User: How does a small helical protein grip a surface where greasy leucine, isoleucine, methionine and proline sit among positively charged side chains? The target is an archaeal FeoA family protein, and the binder is a 79-residue minibinder.

Target sequence: MKLSELRPGETGVVTKVTGTGAIHRRLLAMGILPGTVIRVARLSPFGDPIEYEIRGVFISLRRSEAEYVEIDRIVPLHLIPAGEKVRIVILDGGMNFIRNMGSIGISPGKIIEIISPCCPMRVRTELGEYYVGRGEAYRIYVR

Starting binder: MTAEALKQVRIFFKAGYEGMKKSGDKKKALKYLKDFLGDIEKEIEEVKKNPNSEEAKELLKIALEAKKEAEEMIKELEQ

Structure prediction before any mutation:
């Protein structure tokens, strides 16, 4: 789907940045790359431009610019209620974060169960039961 | 770190580099490659701490391949 189709409060992971020339360079300069996690923060009063958040930094794009960004919809782990089983899609962090989460069974493609909600979350993975802190639960994305 | 996580990181890295190369901004593309190379070198050191499992061997193989790719891309970009 296109980034322009994402609704306020929803999150996507960038799969492709299209277009050429100035628009392509502008999107990359804003940090919009394949693998970037983007959340819709709010719409302007007239619905354009749209305010997005990337790792706590707010940026604005017009809908026409956001159409050059292809995404998959994802949900941050901290929003998942107790009793749910979810599949890990992406970990939004550096290799240290990804390694540390992997050591407790949180890795792309794995299914985990939410035992108690955020925060801290208690989760069941194939490796056991663990607590996931607020910082981590905001950077783990599922479907 | 799992092999699937590192494969995903590598896929997104390659796609990001191709996009940056298409944009024509050589300076940003070079920084992107060097940052990735630094990250992958750290992961190689972590894997070497416990290198003997089949999972560790697969991880090291993937990481060394990713390092070689990044080094080749840097060399080509700097020509």
């Amino acid at each position: 789907m296109k980034l322009s189709e994402l609704r306020p409060g929803e999150t996507g992971v960038v799969t492709k940045v299209t277009g050429t020339g100035a628009i392509h360079r502008r999107l990359l300069a804003m940090g919009i790359l394949p693998g970037t996690v983007i959340r819709v923060a709010r719409l302007s009063p007239f619905g354009d431009p749209i305010e997005y958040e990337i790792r706590g930094v707010f940026i604005s794009l017009r809908r026409s610019e956001a159409e050059y960004v292809e995404i998959d919809r994802i949900v941050p782990l901290h929003l998942i209620p107790a009793g749910e089983k979810v599949r890990i899609v992406i970990l939004d962090g550096g290799m240290n974060f990804i390694r540390n989460m992997g050591s407790i069974g949180i890795s792309p493609g794995k299914i985990i169960e939410i035992i108690s909600p955020c925060c801290p979350m208690r989760v069941r993975t194939e490796l056991g039961e663990y607590y996931v802190g607020r910082g981590e639960a905001y950077r783990i994305y599922v479907r | 770190m799992t092999a699937e996580a590192l494969k995903q990181v590598r896929i997104f890295f390659k796609a990001g580099y191709e996009g940056m190369k298409k944009s024509g901004d050589k300076k940003k593309a070079l920084k992107y490659l060097k940052d990735f190379l630094g990250d992958i070198e750290k992961e190689i050191e972590e894997v070497k701490k416990n290198p003997n499992s089949e999972e560790a061997k697969e991880l090291l193989k993937i990481a060394l391949e990713a390092k070689k790719e990044a080094e080749e891309m840097i060399k080509e970009l700097e020509q």

Reply: It has to cover the nonpolar groups while leaving the charges near water or a partner. The binder's first helix runs across the target's Pro108, Ile90, Pro34 and Leu28, while its second faces the target's Met95 and Arg99. Every structure here, and every verdict on whether binding rises, falls or holds, comes from computation rather than measurement.

User: What does V9I do in the first trial?

Reply: It is predicted to improve binding and becomes the incumbent, the best design so far. In helix 1, the binder's Val9 only grazes the target's Met95 and Ile98, whereas isoleucine rests against both, its extra carbon probably filling a nonpolar gap. Elsewhere, binder Glu4 gains a salt bridge to target Lys110, and binder Phe36 loses contact with Met95.

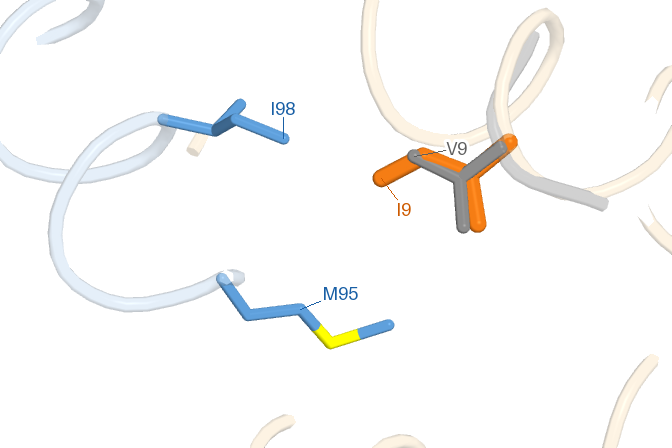
V9I beside target Met95 and Ile98, with the old side chain gray, the new one orange and target residues blue. Only one of the repeated predictions is pictured each time, with dashes for its possible hydrogen bonds; the discussion ignores those that don't recur across predictions.

User: What about A5E?

Reply: That gives a large predicted loss, so the incumbent stays. Binder Ala5, in helix 1, sits against target Pro108, and with glutamate there is no reliable model of the complex. A longer, charged side chain probably fits poorly against that nonpolar ring.

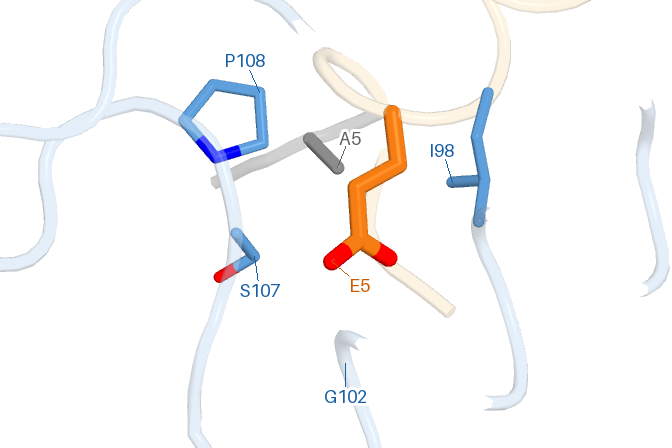
A5E with target Ile98, Gly102, Ser107 and Pro108.

User: How does M1W+E4Y fare?

Reply: It badly underperforms in silico and is dropped. The binder's N-terminal Met1 lies on target Met95, Ile98 and Arg99, sharing a backbone hydrogen bond with the last, while Glu4 pairs with target Lys110. The variant has no trustworthy placement. Bulky rings could crowd this end and the charge pair is gone, but the two effects cannot be separated.

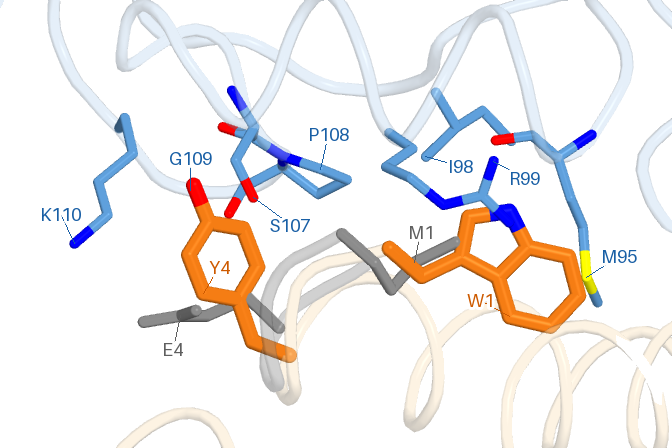
M1W+E4Y laid onto the incumbent's pose, near target Met95, Ile98, Arg99 and Lys110.

User: And E4W on its own?

Reply: It is computed to be strongly unfavorable and is discarded. Tryptophan cannot reproduce binder Glu4's salt bridge to target Lys110, and the binding mode becomes uncertain. This single mutation suggests that the charge pair matters, although the ring's bulk may also hurt.

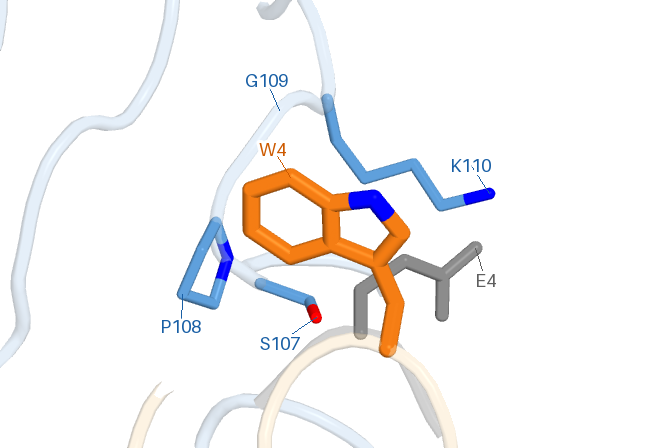
E4W superimposed on the incumbent's pose, by target Pro108 and Lys110.

User: What comes of K22F+I40P+E43L?

Reply: A large predicted loss, leaving the incumbent in place. Binder Lys22 only brushes target Gly19, Thr20 and His24, and binder Ile40 skims target Met95, but binder Glu43 forms a salt bridge with target Arg99. No dependable complex emerges. Leucine removes that charge, and proline, lacking an amide hydrogen, may disrupt helix 2.

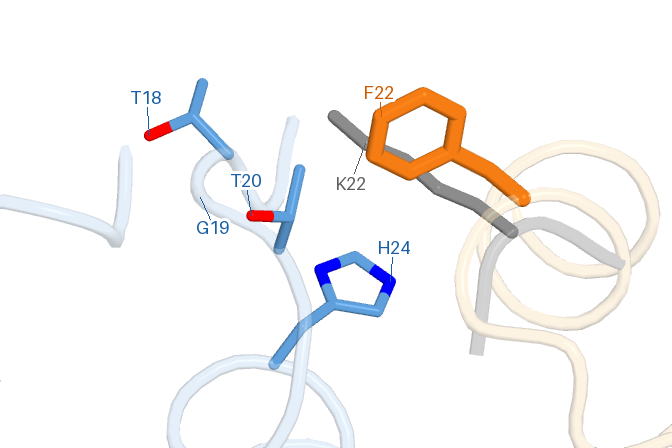
K22F laid onto the incumbent's pose, near target Gly19, Thr20 and His24.

User: How about I9L+K28I+I40P?

Reply: The set is predicted to impair binding severely and is not kept. Leucine reshapes the binder side chain lying on target Met95 and Ile98, while binder Lys28, in helix 2, has only glancing contact with target Leu28 and Ala29. The variant cannot be placed reliably. Pro40 is again a suspect, so this says little about leucine at position 9.

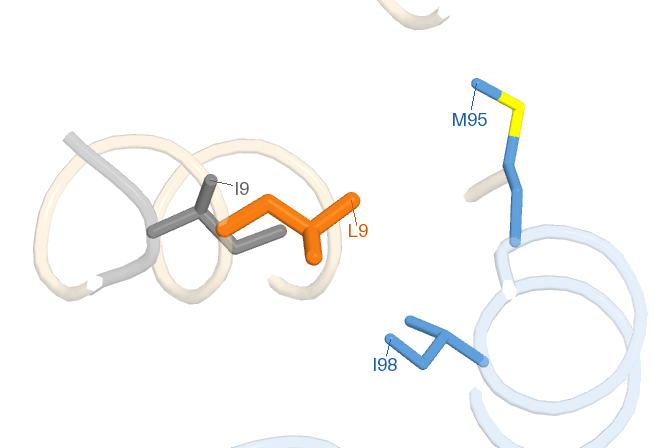
I9L next to target Met95 and Ile98.

User: What happens with K28P+E43D+E46D?

Reply: It underperforms by a wide margin in silico and is set aside. Binder Glu43 pairs with target Arg99, and binder Glu46 leans on the same arginine; the variant's position is unresolved. Aspartate keeps the charge but has less reach and favors helices less, and the proline may disturb helix 2 as well.

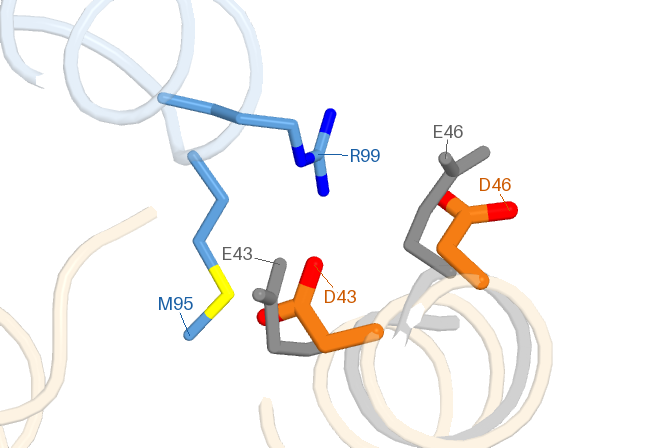
E43D+E46D overlaid on the incumbent's pose, with target Met95 and Arg99.

User: And I40L+E46D?

Reply: These are predicted to diminish binding sharply, so the incumbent holds. They alter the binder's light touch on target Met95 and its contact with target Arg99, leaving no credible docked structure. Both changes are chemically mild, and the contacts do not explain so large an effect.

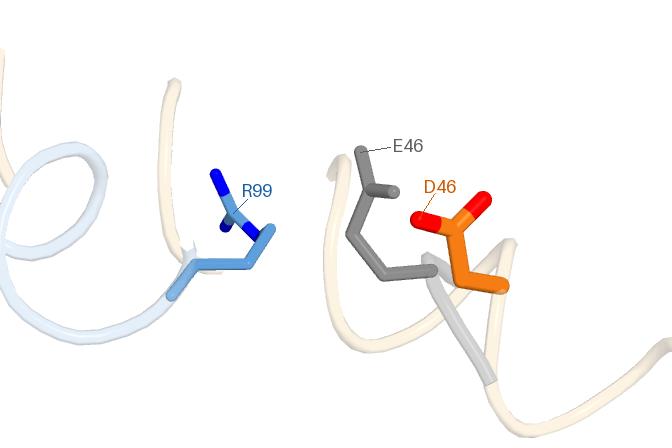
E46D beside target Arg99.

User: What does F12Y+G19T do?

Reply: The pair outperforms in silico and becomes the incumbent. Binder Tyr12 covers target Pro34, Gly35 and Ile90, just as phenylalanine does. Further along helix 1, Thr19 keeps glycine's backbone hydrogen bond to target His24 and adds a side chain that nestles against target Val17, Leu28, Leu33 and Pro34. Binder Lys22 also settles onto His24, while binder Met1 loses its backbone bond to target Arg99. Filling that nonpolar patch is a plausible explanation, though neither mutation is tested alone.

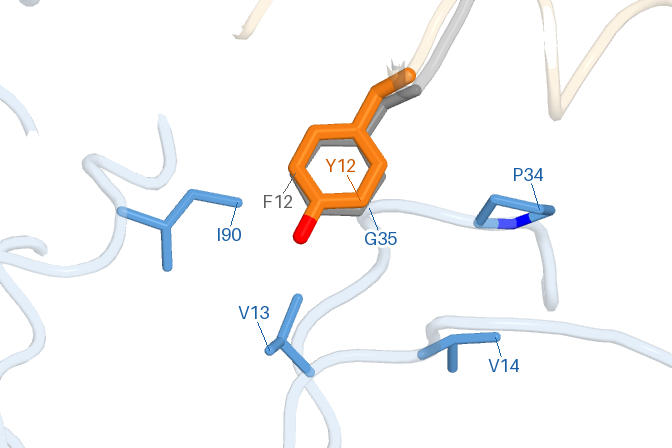
F12Y with target Pro34, Gly35 and Ile90.

User: What is the result of E4M+K22M?

Reply: A steep predicted loss, and neither is retained. The methionines replace binder Glu4, the partner of target Lys110, and binder Lys22, which lies against target His24. The complex is no longer well defined. Losing the salt bridge would fit the E4W result, but position 22 may contribute.

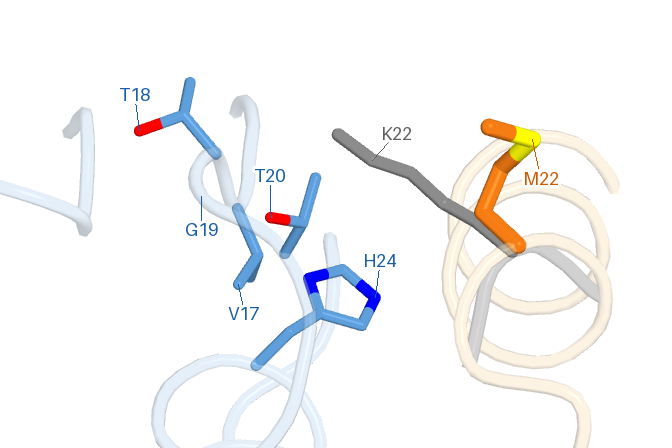
K22M laid onto the incumbent's pose, near target Thr20 and His24.

User: And E4R+K22S+Y32Q?

Reply: This combination is computed to be highly unfavorable and is rejected. Arginine puts a positive charge opposite target Lys110, serine shortens the side chain that reaches target His24, and glutamine removes the helix 2 ring resting on target Leu33. Any of these could matter, and without a convincing model their shares are unknown.

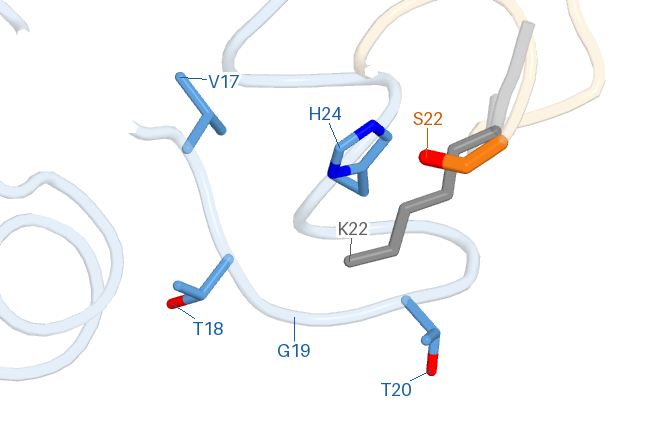
K22S superimposed on the incumbent's pose, near target Thr20 and His24.

User: What about A5S?

Reply: It is predicted to impair binding, though less drastically than A5E, and the incumbent stays. Where binder Ala5 sits snugly on target Pro108, serine only brushes Ile98, Ser107 and Pro108. Together, the two substitutions suggest that this spot prefers a small, nonpolar group.

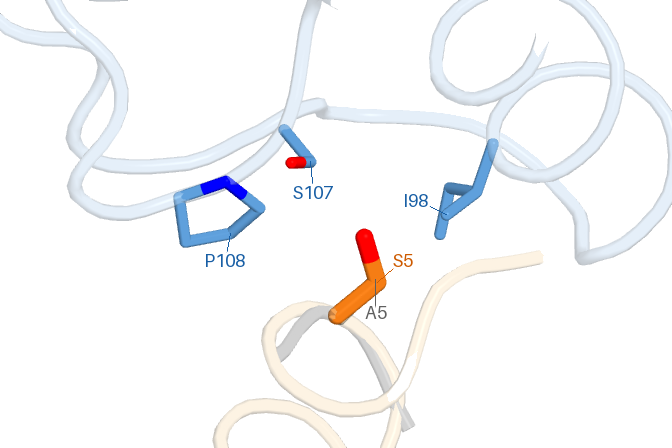
A5S among target Ile98, Ser107 and Pro108.

User: How does S23Y+Y32M fare?

Reply: It brings a large predicted loss and is not carried forward. Binder Tyr23 leans on target His24, which serine only grazes, but Met32 fails to keep the old tyrosine's contact with target Leu33. Binder Thr19 loses target Val17 and Pro34, along with its hydrogen bond to His24. Although binder Phe36 and Ile40 now meet target Met95, the binder seems to shift at the expense of the patch around Thr19.

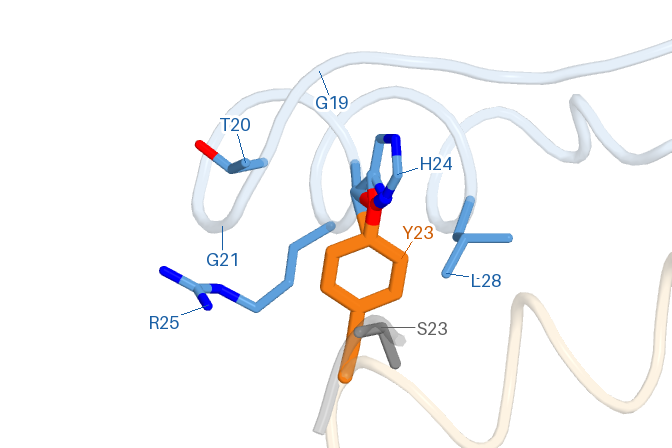
S23Y with target His24, Arg25 and Leu28.

User: And M20I?

Reply: Predicted binding is essentially unchanged, so the incumbent keeps Met20. Both side chains at this helix 1 position lie against target Leu33, which apparently accepts either nonpolar shape.

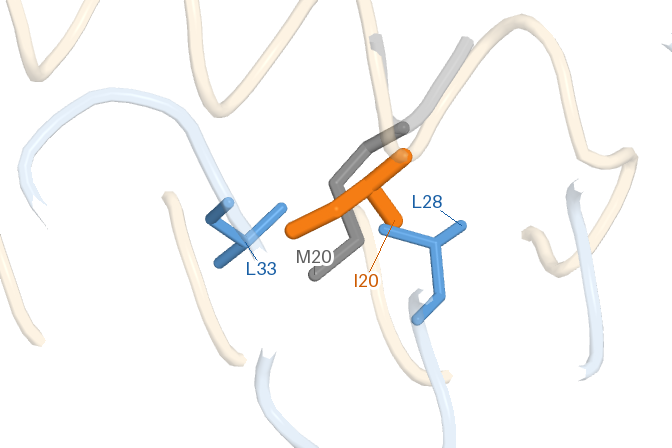
M20I beside target Leu28 and Leu33.

User: What does A5S+I11Y+E69D do?

Reply: It is predicted to boost binding, and all three mutations enter the incumbent. Binder Ser5 again trades alanine's contact with target Pro108 for light touches on Ile98, Ser107 and Pro108. Positions 11, in helix 1, and 69, in helix 3, make no lasting target contact before or after. Since A5S alone underperforms, the benefit presumably depends on one or both of the others, but the contacts do not show how.

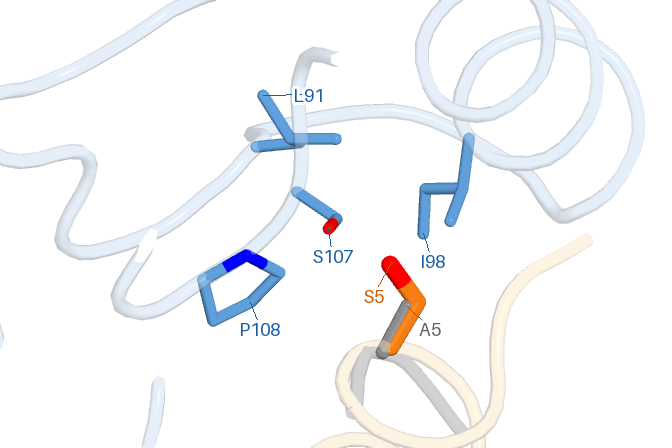
A5S with target Leu91, Ile98, Ser107 and Pro108.

User: What about S5E+A15D+E46K?

Reply: It underperforms heavily in silico and is dropped, with no reliable binding mode. Glutamate returns beside target Pro108, aspartate replaces the binder alanine resting on target Pro34, and lysine brings a like charge to a position that skims target Arg99. Each looks chemically mismatched, though only glutamate at position 5 has been tried alone.

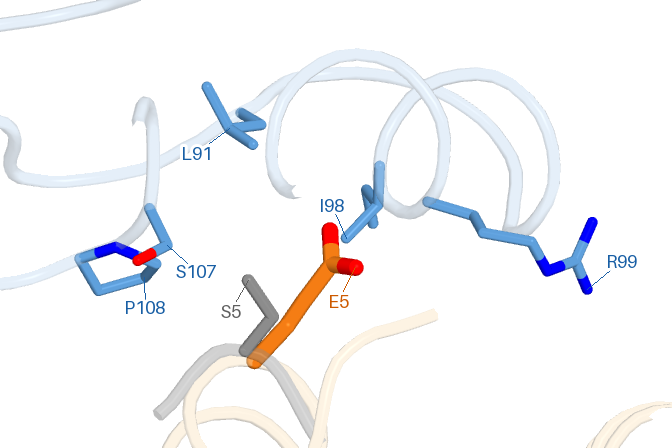
S5E laid onto the incumbent's pose, near target Ile98, Ser107 and Pro108.

User: How does M1N+K22R+I40Q turn out?

Reply: It is computed to be very unfavorable, and the incumbent stands. Asparagine shortens binder Met1, which covers target Ile98 and Arg99; arginine changes the group against target His24; and glutamine makes position 40, near target Met95, polar. Lost nonpolar contact, or a weaker binder core, may be responsible, but the model is too uncertain to tell.

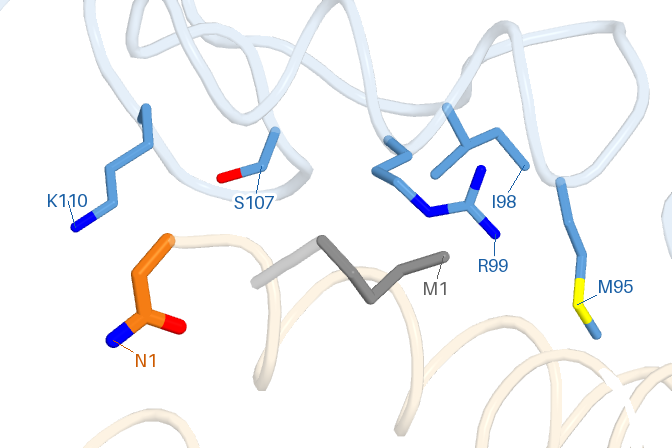
M1N overlaid on the incumbent's pose, with target Met95, Ile98 and Arg99.

User: And M1E+E4D+Y12R?

Reply: The result is a large predicted loss, so none is kept. Glutamate places a charge by target Ile98, aspartate shortens the reach to target Lys110, and arginine replaces the ring over target Pro34, Gly35 and Ile90. No clear pose survives. Charging two largely nonpolar contacts is a likely cause, though no mutation is isolated.

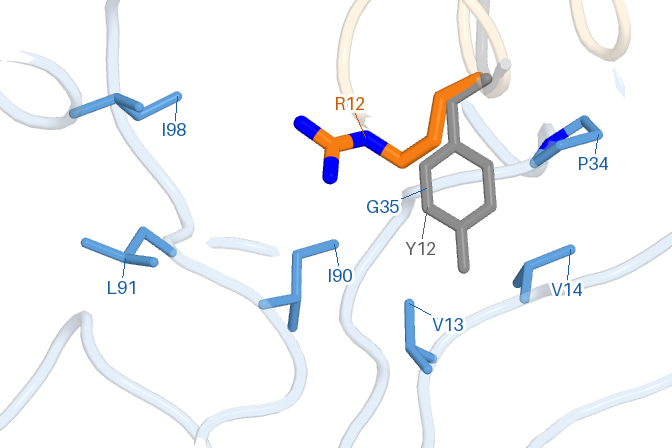
Y12R with target Pro34, Gly35 and Ile90.

User: Which design is best overall?

Reply: The one carrying A5S+V9I+I11Y+F12Y+G19T+E69D. It far outperforms the start in silico, and its interface is modelled with confidence.

Final binder: MTAESLKQIRYYFKAGYETMKKSGDKKKALKYLKDFLGDIEKEIEEVKKNPNSEEAKELLKIALEAKKDAEEMIKELEQ

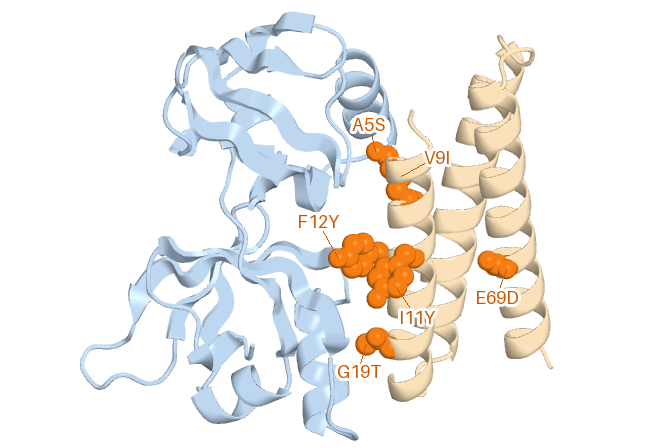
The whole final complex, with the target pale blue, the binder pale orange and side chains that differ from the start as orange spheres.

User: So what does this target want from a binder?

Reply: The predictions favor a largely nonpolar face on helix 1. That means isoleucine at binder position 9 against target Met95 and Ile98, an aromatic ring at 12 over target Pro34, Gly35 and Ile90, alanine at 15 on Pro34, and threonine at 19 among target Val17, Leu28, Leu33 and Pro34. Binder Met1 covers target Ile98 and Arg99, and binder Lys22 rests on target His24. Of these, only Ile9 is supported by a single mutation.

Polar contacts frame that face. Binder Glu4 and Glu43 pair with target Lys110 and Arg99, while binder Thr2 and Gln8 hydrogen-bond to target Ser107 and the Val89 backbone. Position 5 is best kept small, with serine favored only in company, and position 20 accepts methionine or isoleucine.

The predictions argue against glutamate at position 5 and tryptophan at 4. Less directly, because the evidence comes from combined mutations, they discourage removing or shortening the paired glutamates, putting charges on the nonpolar face, stripping the ring from position 32, and placing proline in helix 2.